Reading a nanobody interface on a VOC family protein, one mutation at a time

A glutamate on an exposed loop, with an aspartate on either side of it, gives this site its character: a patch of negative charge beside a greasy strip of helix. The target is a VOC family protein from Actinomycetota, and the sequence shown may be a single domain of it. The binder is a nanobody, which reaches the target through three loops, CDR1, CDR2 and CDR3. Both the structures and the verdicts on binding below are computed predictions, and no assay has tested them.

Target sequence: MVSFIKSVTFDCREPLRVAAFWAEALGSNVDEDSTPNRAWVEAAGWGGPSLWFIRVPEGKVAKNRQHFDLRPTSNAAEEVRRLVALGARVIQEGGGLVVMADPEGNEFCVE
Starting nanobody: QVQLVESGGGLVQPGRSLRLSCAASGYISSAFGRAWYRQAPGKQRELVASIYSRGRTKYADSVKGRFTISRDNGKNTVYLQMNSLKPEDTAVYYCNVRATDYWGQGTQVTVSS

The two are predicted to dock like this:
Amino acid sequence: MVSFIKSVTFDCREPLRVAAFWAEALGSNVDEDSTPNRAWVEAAGWGGPSLWFIRVPEGKVAKNRQHFDLRPTSNAAEEVRRLVALGARVIQEGGGLVVMADPEGNEFCVE
Amino acid sequence: QVQLVESGGGLVQPGRSLRLSCAASGYISSAFGRAWYRQAPGKQRELVASIYSRGRTKYADSVKGRFTISRDNGKNTVYLQMNSLKPEDTAVYYCNVRATDYWGQGTQVTVSS
Repeated sequence: MVSFIKSVTFDCREPLRVAAFWAEALGSNVDEDSTPNRAWVEAAGWGGPSLWFIRVPEGKVAKNRQHFDLRPTSNAAEEVRRLVALGARVIQEGGGLVVMADPEGNEFCVE
Repeated sequence: QVQLVESGGGLVQPGRSLRLSCAASGYISSAFGRAWYRQAPGKQRELVASIYSRGRTKYADSVKGRFTISRDNGKNTVYLQMNSLKPEDTAVYYCNVRATDYWGQGTQVTVSS
């Protein structure tokens, strides 16, 4: 019997802000029992781990050594614009993917 | 900074209806649920109803079948339709953005003969 990835946890300065971004990005909600110090986003639909967001006092100081790859369900350029409107920013484009950052600078790719 | 403003409270006779509104000034992500709480004199504040995007709702047992929560994301507004009001429903009603400290100032509902 093996393990499965139950959740992915983000250390955050502002858990509710980061949780709201990822909830909207993935078509889910910030769980009703979340607080300003600890928030989570339930897995959307049938798949994926839940996301947890825990307040910490320190900010991000270096590039993350892990990131999500998001697959848009339709037009990638439209998805990038949607994510920017939600609070992400584009870091780099090229090679068939877009590198983005969430509201606290956590990198992820759209491909 | 977000401000929540409740309206629609008042004095009504038992059996009548009221519709409460909670308008928000400023941005609130649709990922947060919205809720109505109430507090009667000398009692603890209690959850009355909550609603999330995509329409998921919860109700206190004491109001099920009589109260209906709804939201209009285009107007950034949440409603509580209160039917078949009883004297026990007398309270100050507050709206809240779930998971946050954003609360309205409250609106008084008094159900009395």

Residues are numbered sequentially along each chain. The glutamate is the target's Glu32, flanked by Asp31 and Asp33. In the starting model, the binder's CDR2 meets it with Lys58, through a salt bridge, and with Tyr52, while Arg98 of CDR3 hydrogen-bonds to its backbone. CDR1 lies over the target's helices: Phe32 packs against Leu16, Ala20 and Val30, and Tyr27, Ser29 and Ser30 hydrogen-bond to Glu24. Ser53 hydrogen-bonds to Asn29, and Ala99 rests on Ser34. Each trial mutates the baseline, meaning the best design so far, and a variant replaces it only if it is predicted to bind better.

Q: In the starting design, the binder's Ala31 shares a backbone-to-backbone hydrogen bond with the target's Val30, Tyr52 packs on Asn29 and Glu32 and bonds to the backbone of Glu32, and Lys58 forms a salt bridge with Glu32. Could you possibly give me your verdict on Ala31Gly + Tyr52Ile + Lys58Pro: a help, a hindrance, or neither for binding the target?

A: A hindrance, and a large one, by prediction. The model finds no dependable placement for the variant, so there are no new contacts to read. A likely factor is that proline has no charge with which to answer Glu32, though the three mutations cannot be separated here. The baseline is unchanged.

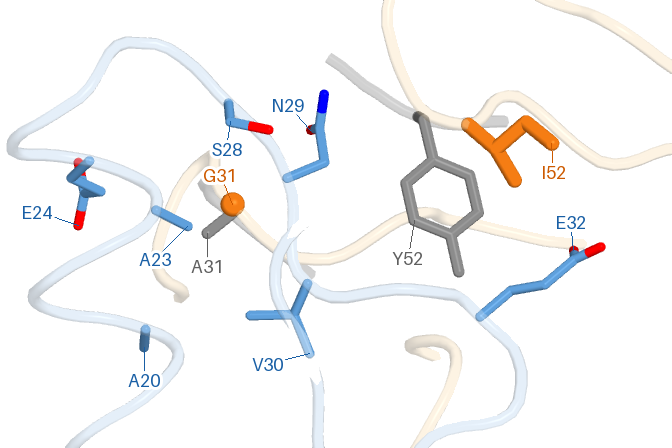
Close-up of Ala31Gly and Tyr52Ile, with the old side chains in gray, the new ones in orange and target residues including Glu24, Asn29, Val30 and Glu32 in blue. The close-ups each come from a single predicted structure, whose polar contacts are dashed; the description keeps to bonds found in a majority of the models.

Q: Ser50 of CDR2 has no steady contact with the target, Tyr52 touches Asn29 and Glu32, and Ser53 hydrogen-bonds to Asn29. I'd be very thankful if you could tell me whether the Ser50Arg + Tyr52Asp + Ser53Thr variant loses or gains affinity relative to the baseline.

A: It is predicted to lose affinity, by a wide margin. Again no reliable bound arrangement emerges. One plausible reason is that Asp52 brings negative charge towards the already negative Glu32, but the shares of the three mutations stay unknown. The starting design remains the baseline.

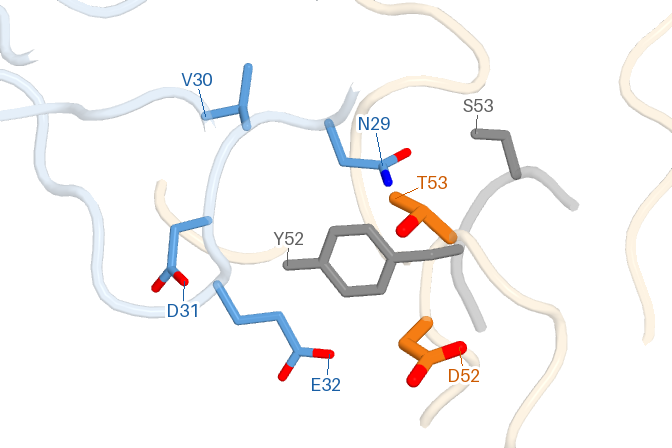
Close-up of Tyr52Asp and Ser53Thr, with the target's Asn29, Val30, Asp31 and Glu32.

Q: Lys58, in CDR2, makes a salt bridge with the target's Glu32. Would one anticipate the Lys58Tyr variant to bind the target less well than the baseline?

A: Yes, the variant is predicted to bind much less well. With a single mutation, the predicted loss belongs to this position alone. The variant has no trustworthy pose, but a simple inference is available: tyrosine is polar and large, yet it lacks the positive charge that pairs with Glu32. Lys58 stays in the baseline.

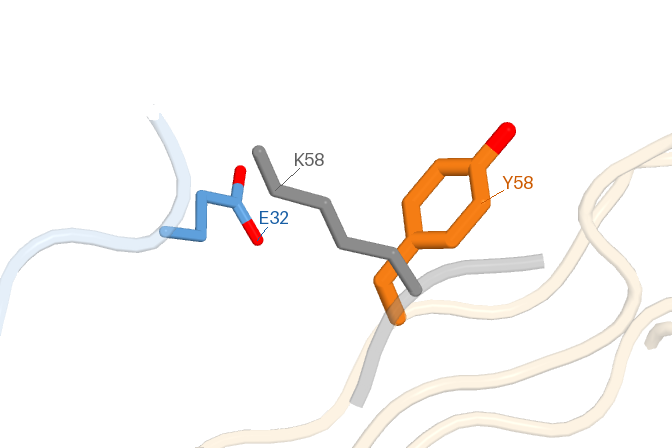
Close-up of Lys58Tyr beside the target's Glu32.

Q: Ser53 hydrogen-bonds to the target's Asn29, and Lys58 holds its salt bridge with Glu32. We are trying to decide which designs to keep, so may I ask whether the Ser53Thr + Lys58Tyr variant of the binder should bind the target worse than the baseline?

A: Yes, far worse than the baseline, according to the prediction. No dependable pose is available. Lys58Tyr alone already brings a large predicted loss, probably through the missing charge, so this result says little about what threonine does at position 53. The baseline stands.

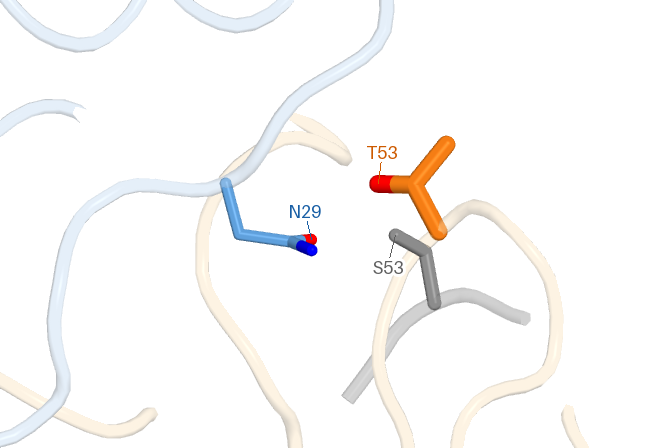
Close-up of Ser53Thr near the target's Asn29.

Q: Phe32 of CDR1 packs on the target's Leu16, Ala20 and Val30; Tyr52 of CDR2 packs on Asn29 and Glu32 and bonds to the backbone of Glu32. Tell me whether Phe32Leu + Tyr52His leaves the binder binding the target better or worse than the baseline.

A: Much worse, the prediction says. The model offers no settled pose to compare. Leucine is greasy but smaller than phenylalanine and has no ring, so poorer packing on the helix is a reasonable suspicion. The histidine may contribute too, and nothing here separates them. The baseline does not move.

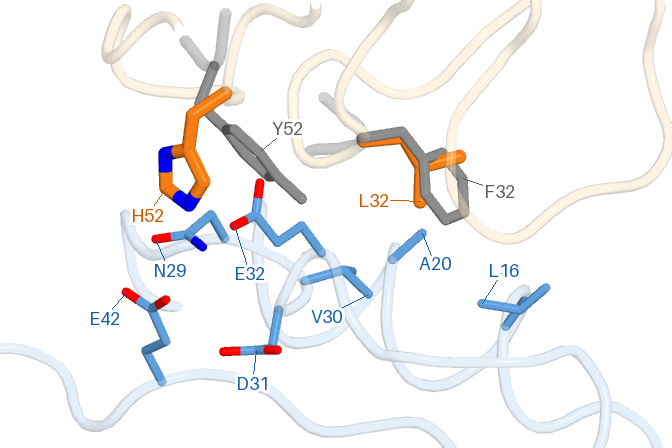
Close-up of Tyr52His and Phe32Leu, with target residues including Leu16, Ala20, Val30 and Glu32.

Q: Ser30 hydrogen-bonds to the target's Glu24, Tyr52 packs on Asn29 and Glu32 and bonds to the backbone of Glu32, and Asp101 of CDR3 has no steady contact. Could you possibly give me your verdict on Ser30Asp + Tyr52Arg + Asp101Asn: a help, a hindrance, or neither for binding the target?

A: A help, by prediction, and a clear one. Arg52 packs on Glu32 and forms a salt bridge with the target's Glu42. Asp30 sits near Glu24, a like charge that should not help by itself, and Asn101 still touches nothing steadily. Ser53 now bonds to Asn29 through its backbone, while the Lys58 salt bridge disappears from the model. The new charge pairing at position 52 may explain the gain, but no variant isolates it. All three mutations enter the baseline.

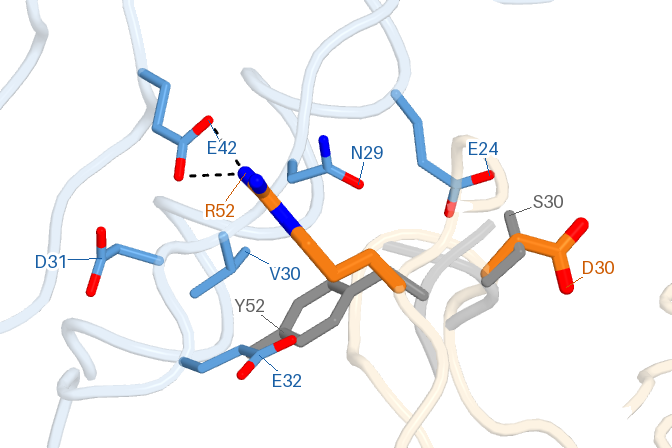
Close-up of Tyr52Arg and Ser30Asp, with target residues including Glu24, Asn29, Glu32 and Glu42.

Q: In the new baseline, Ser50 only grazes the target's Glu32. I'd be very thankful if you could tell me whether the Ser50Gly variant loses or gains affinity relative to the baseline.

A: Neither gain nor loss is predicted. Gly50 has no steady contact, which costs little because the serine had hardly any. The model also drops a salt bridge between Arg98 and Glu32, yet the predicted binding stays level. Ser50 is kept.

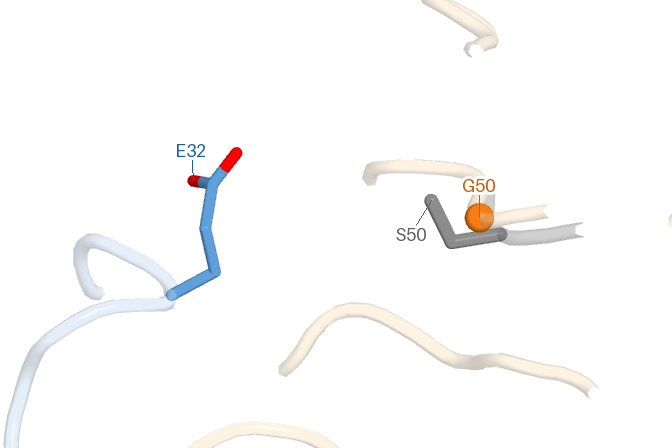
Close-up of Ser50Gly near the target's Glu32.

Q: Ser53 now hydrogen-bonds to the target's Asn29 through its backbone. Would one anticipate the Ser53Asn variant to bind the target less well than the baseline?

A: No, comparable binding is predicted. Asn53 merely brushes Asn29, and the backbone bond is no longer seen. The larger polar side chain appears to be tolerated without adding anything useful. The baseline keeps Ser53.

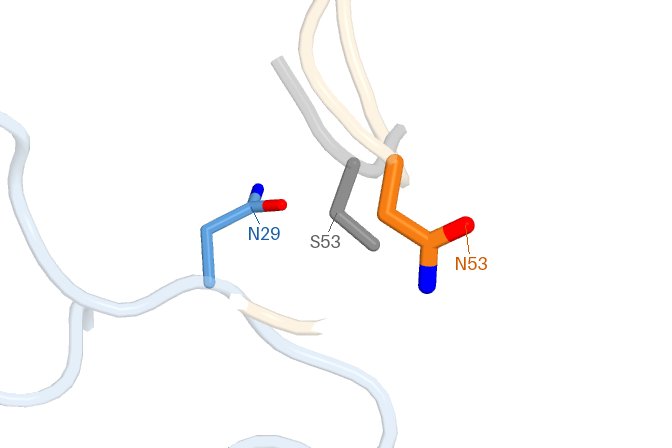
Close-up of Ser53Asn near the target's Asn29.

Q: Phe32 packs on Leu16, Ala20 and Val30, Arg52 packs on Glu32 and pairs with Glu42, and Ala99 of CDR3 rests on Ser34. We are trying to decide which designs to keep, so may I ask whether the Phe32Leu + Arg52Gln + Ala99Tyr variant of the binder should bind the target worse than the baseline?

A: Yes, far worse than the baseline, as predicted. The variant yields no believable pose. Tyrosine is much bulkier than alanine and may not fit where Ala99 meets Ser34, but the smaller Leu32 is an equally open suspect. The baseline is retained.

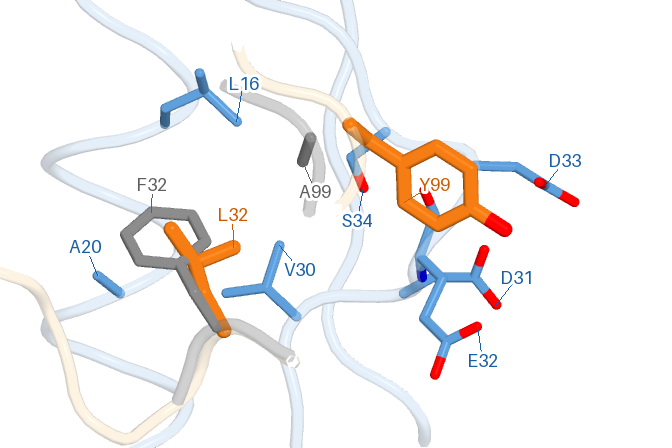
Close-up of Ala99Tyr and Phe32Leu, the variant laid onto the earlier design's pose, with target residues including Leu16, Ala20, Val30 and Ser34.

Q: Ser29 of CDR1 hydrogen-bonds to the target's Glu24. Arg54 of CDR2 packs on Gly27 and Ser28, its side chain bonds to the backbone of Gly27, and its own backbone bonds to Asn29. Tell me whether Ser29Arg + Arg54Leu leaves the binder binding the target better or worse than the baseline.

A: Much worse is the prediction, with no usable pose behind it. Leucine cannot hydrogen-bond through its side chain, so the link to Gly27 would be lost, which is one likely cause. How much Arg29 matters is unclear, since its charge is opposite to that of Glu24. The baseline holds.

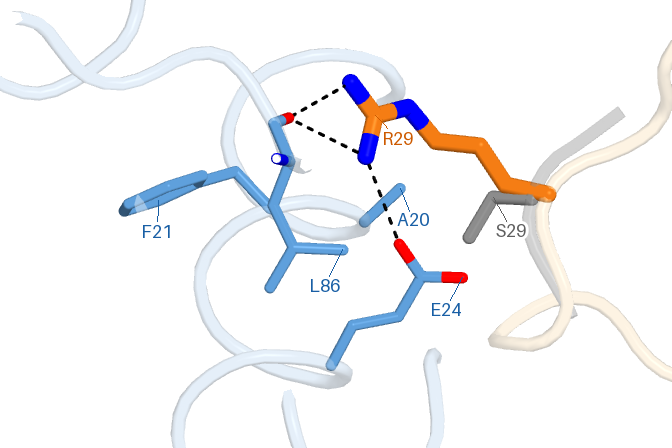
Close-up of Ser29Arg, with the target's Ala20, Phe21, Glu24 and Leu86.

Q: Phe32 packs on the target's Leu16, Ala20 and Val30. Could you possibly give me your verdict on Phe32Ile: a help, a hindrance, or neither for binding the target?

A: A hindrance, by prediction, and a plain one. This time the pose is readable: Ile32 still packs on Ala20 and Val30 but no longer on Leu16. Ala31 gains packing on Glu24, and Lys58 regains its salt bridge with Glu32, yet neither makes up the difference. The smaller, ringless side chain probably covers less of the greasy surface. Phe32 stays.

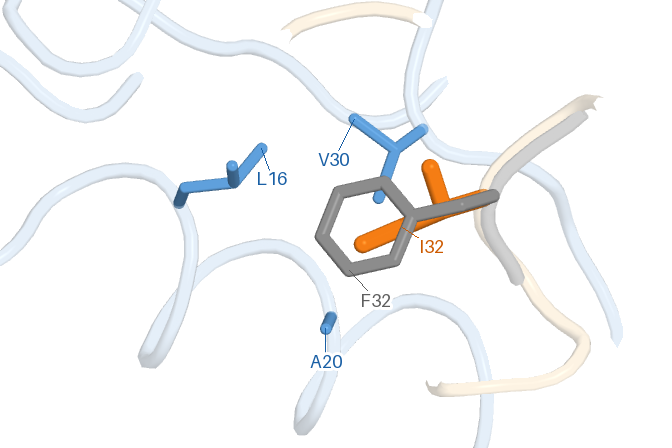
Close-up of Phe32Ile against the target's Leu16, Ala20 and Val30.

Q: Arg52 packs on the target's Glu32 and makes a salt bridge with Glu42, and Ser53 bonds to Asn29 through its backbone. I'd be very thankful if you could tell me whether the Arg52Gln + Ser53Gly variant loses or gains affinity relative to the baseline.

A: It is predicted to gain affinity, clearly. Gln52 hydrogen-bonds to Asn29 and Glu42 and packs on Asn29, while Gly53 keeps the backbone bond. Elsewhere Ser50 now bonds to Glu32, Lys58 forms its salt bridge with Glu32, and Arg98 bonds to the backbone of Glu32. An uncharged polar side chain at 52 seems well suited to these neighbours, though the credit is shared with Gly53. Both mutations join the baseline.

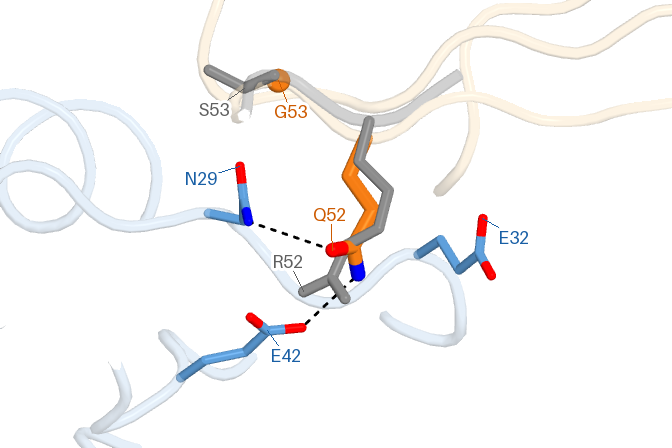
Close-up of Arg52Gln and Ser53Gly, with the target's Asn29, Glu32 and Glu42.

Q: Phe32 packs on Leu16, Ala20 and Val30, Arg54 packs on Gly27, Ser28 and Asn29 with a backbone bond to Asn29, and Lys58 pairs with Glu32. Would one anticipate the Phe32Pro + Arg54Trp + Lys58Ala variant to bind the target less well than the baseline?

A: Yes, it is predicted to bind much less well, and no dependable pose appears. Alanine removes the positive charge facing Glu32, a probable contributor, but all three positions lose a side chain that was in contact, and the blame cannot be divided. The baseline is untouched.

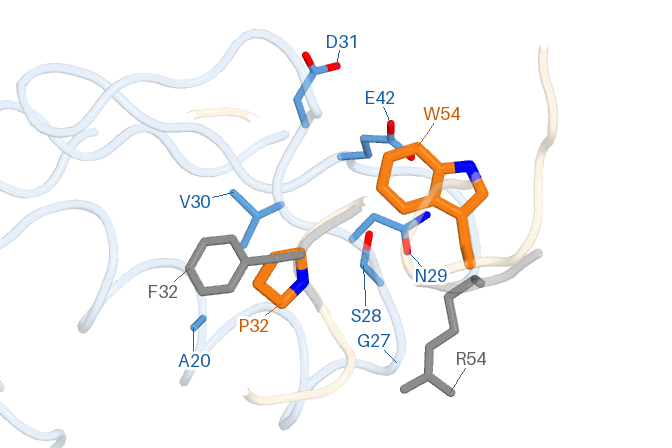
Close-up of Arg54Trp and Phe32Pro, the variant laid onto the earlier design's pose, with target residues including Ala20, Gly27, Ser28, Asn29 and Val30.

Q: Arg98 of CDR3 packs on the target's Glu32, bonds to its backbone, and makes salt bridges with Glu32 and Asp33. We are trying to decide which designs to keep, so may I ask whether the Arg98Asn variant of the binder should bind the target worse than the baseline?

A: Yes, plainly worse than the baseline, by prediction. Asn98 has only slight contact with Glu32, and Ser50 loses its hydrogen bond to the same residue. Asparagine is shorter and uncharged, so it probably cannot replace arginine's pairing with the two acids. Arg98 remains.

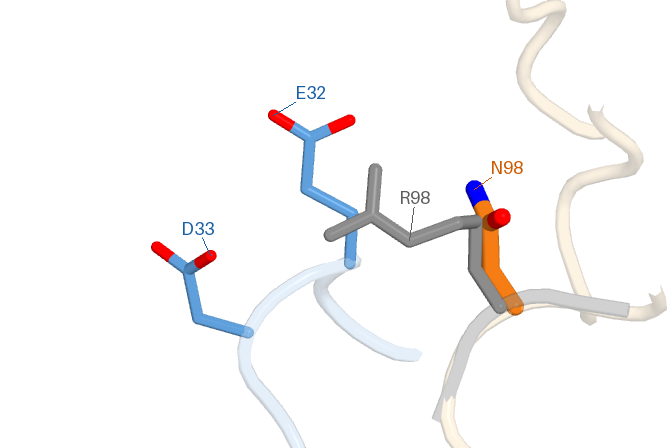
Close-up of Arg98Asn, with the target's Glu32 and Asp33.

Q: Gln52 hydrogen-bonds to the target's Asn29 and Glu42 and packs on Asn29. Tell me whether Gln52Asn leaves the binder binding the target better or worse than the baseline.

A: Better, clearly so in the prediction. Asn52 packs on Glu32 instead. Several contacts vanish, however: Gly53 and Arg54 lose their backbone bonds to Asn29, and Arg54 no longer packs on Gly27. The listed contacts therefore do not explain the gain; they show only that a shorter amide is acceptable here. Asn52 enters the baseline.

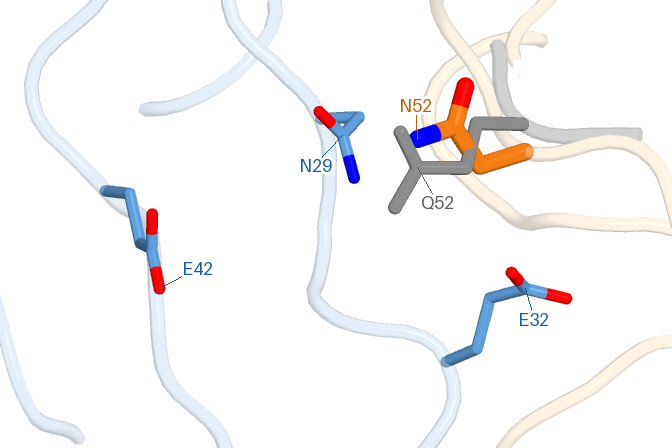
Close-up of Gln52Asn, with the target's Asn29, Glu32 and Glu42.

Q: Ser29 hydrogen-bonds to the target's Glu24; Arg54 packs on Ser28 and Asn29, and its side chain bonds to the backbone of Gly27. Could you possibly give me your verdict on Ser29Ala + Arg54Gly: a help, a hindrance, or neither for binding the target?

A: A hindrance, predicted to be large. Ala29 lightly touches Ala20 and Glu24, and Gly54 has just a backbone bond to Asn29. Asp30 and Ala31 gain backbone bonds to Glu24, and Ala31 packs on it, but Tyr27 loses its own bond there. Both mutations remove polar side chains that were bonding to the target, a likely but joint cause. The baseline stays.

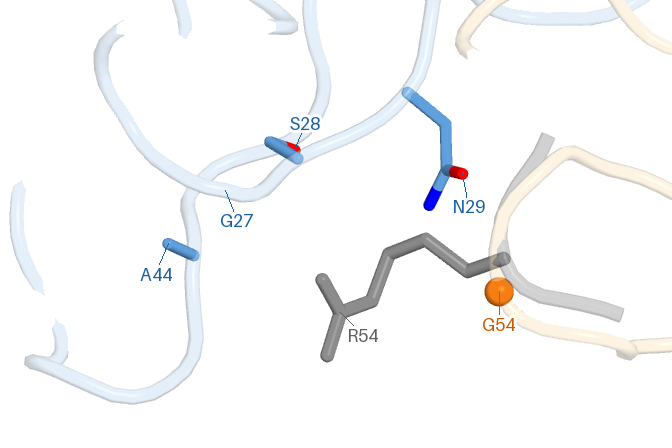
Close-up of Arg54Gly, with the target's Gly27, Ser28, Asn29 and Ala44.

Q: Asn52 packs on the target's Glu32, Ala99 rests on Ser34, and Thr100 of CDR3 skims Leu16. I'd be very thankful if you could tell me whether the Asn52Tyr + Ala99Gly + Thr100His variant loses or gains affinity relative to the baseline.

A: It is predicted to lose affinity, heavily. Yet Tyr52 packs on Asn29 and Glu32 and hydrogen-bonds to Glu32, His100 packs on Leu16, Arg54 packs on Gly27, Ala31 packs on Glu24, and Lys58 pairs with Glu32. Against that, Gly99 makes only faint contacts, and the bonds from Tyr27 to Glu24 and Ser50 to Glu32 are gone. This tally does not account for so large a drop. The baseline is kept.

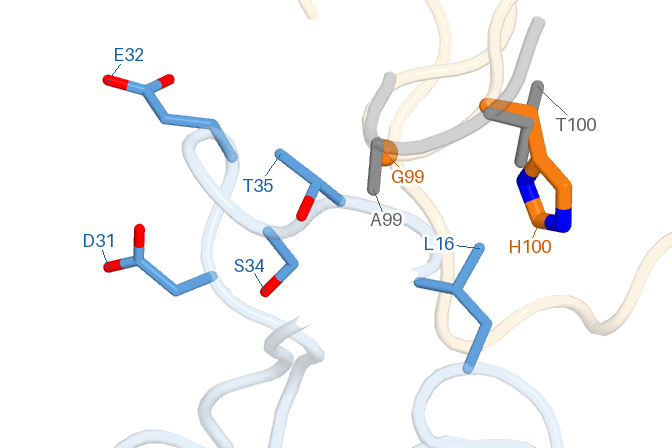
Close-up of Ala99Gly and Thr100His, with the target's Leu16, Asp31, Glu32, Ser34 and Thr35.

Q: Tyr27 hydrogen-bonds to the target's Glu24, Phe32 packs on Leu16, Ala20 and Val30, and Arg54 packs on Ser28 and Asn29 and bonds to the backbone of Gly27. Would one anticipate the Tyr27Glu + Phe32Asn + Arg54Gly variant to bind the target less well than the baseline?

A: Yes, it is predicted to bind far less well, with no reliable pose. Asparagine is a polar stand-in for a greasy ring, a poor match for Leu16, Ala20 and Val30, and this probably hurts. The other two mutations may hurt as well. The baseline is unchanged.

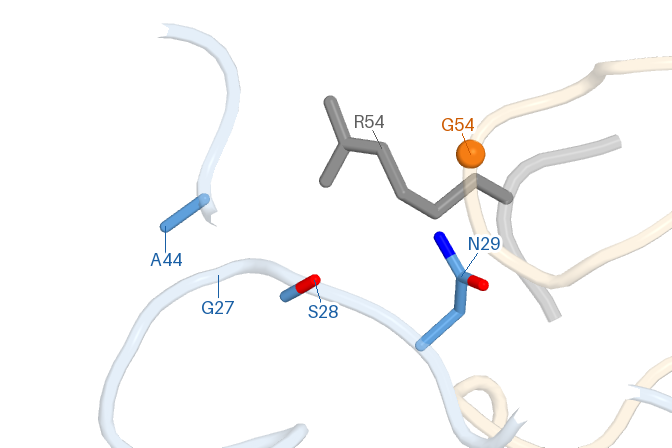
Close-up of Arg54Gly, with the target's Gly27, Ser28, Asn29 and Ala44.

The best design overall is the one reached with Gln52Asn. It differs from the start by Ser30Asp, Tyr52Asn, Ser53Gly and Asp101Asn, and is predicted to bind far better, with moderate confidence in its modelled interface.

Final nanobody: QVQLVESGGGLVQPGRSLRLSCAASGYISDAFGRAWYRQAPGKQRELVASINGRGRTKYADSVKGRFTISRDNGKNTVYLQMNSLKPEDTAVYYCNVRATNYWGQGTQVTVSS

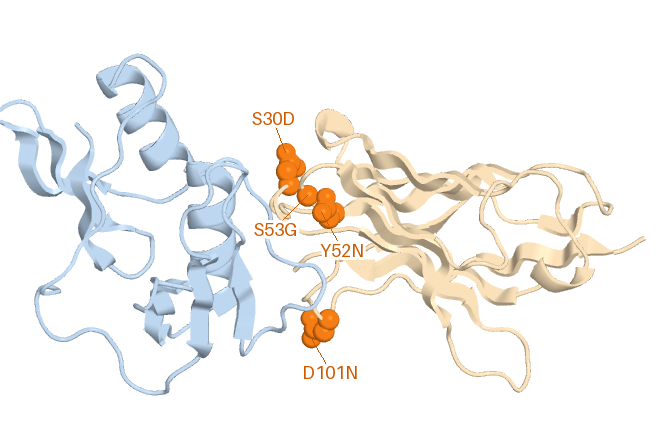
The whole final complex, target in pale blue and binder in pale orange, with the side chains that differ from the start shown as orange spheres.

What does this target want from a binder? The predictions favor a large aromatic side chain at position 32, over Leu16, Ala20 and Val30; isoleucine alone is predicted to cost binding, and leucine, proline and asparagine appear only in failing combinations. They favor positive charge facing the acidic loop: Arg98 for Glu32 and Asp33, and Lys58 for Glu32, although the Lys58 salt bridge comes and goes between models. At position 52 a small uncharged amide does best in the predictions, with asparagine ahead of glutamine. Position 53 accepts serine, asparagine or, alongside Gln52, glycine. Arg54 looks worth keeping for its reach to Gly27, and Tyr27 and Ser29 for their bonds to Glu24, but every test of these came in company. A small residue at 99 seems prudent, with the same doubt. The parts played by Asp30 and Asn101 remain unresolved. Above all, the predictions advise against removing the positive charges that face the acidic loop or shrinking the ring that covers the helix.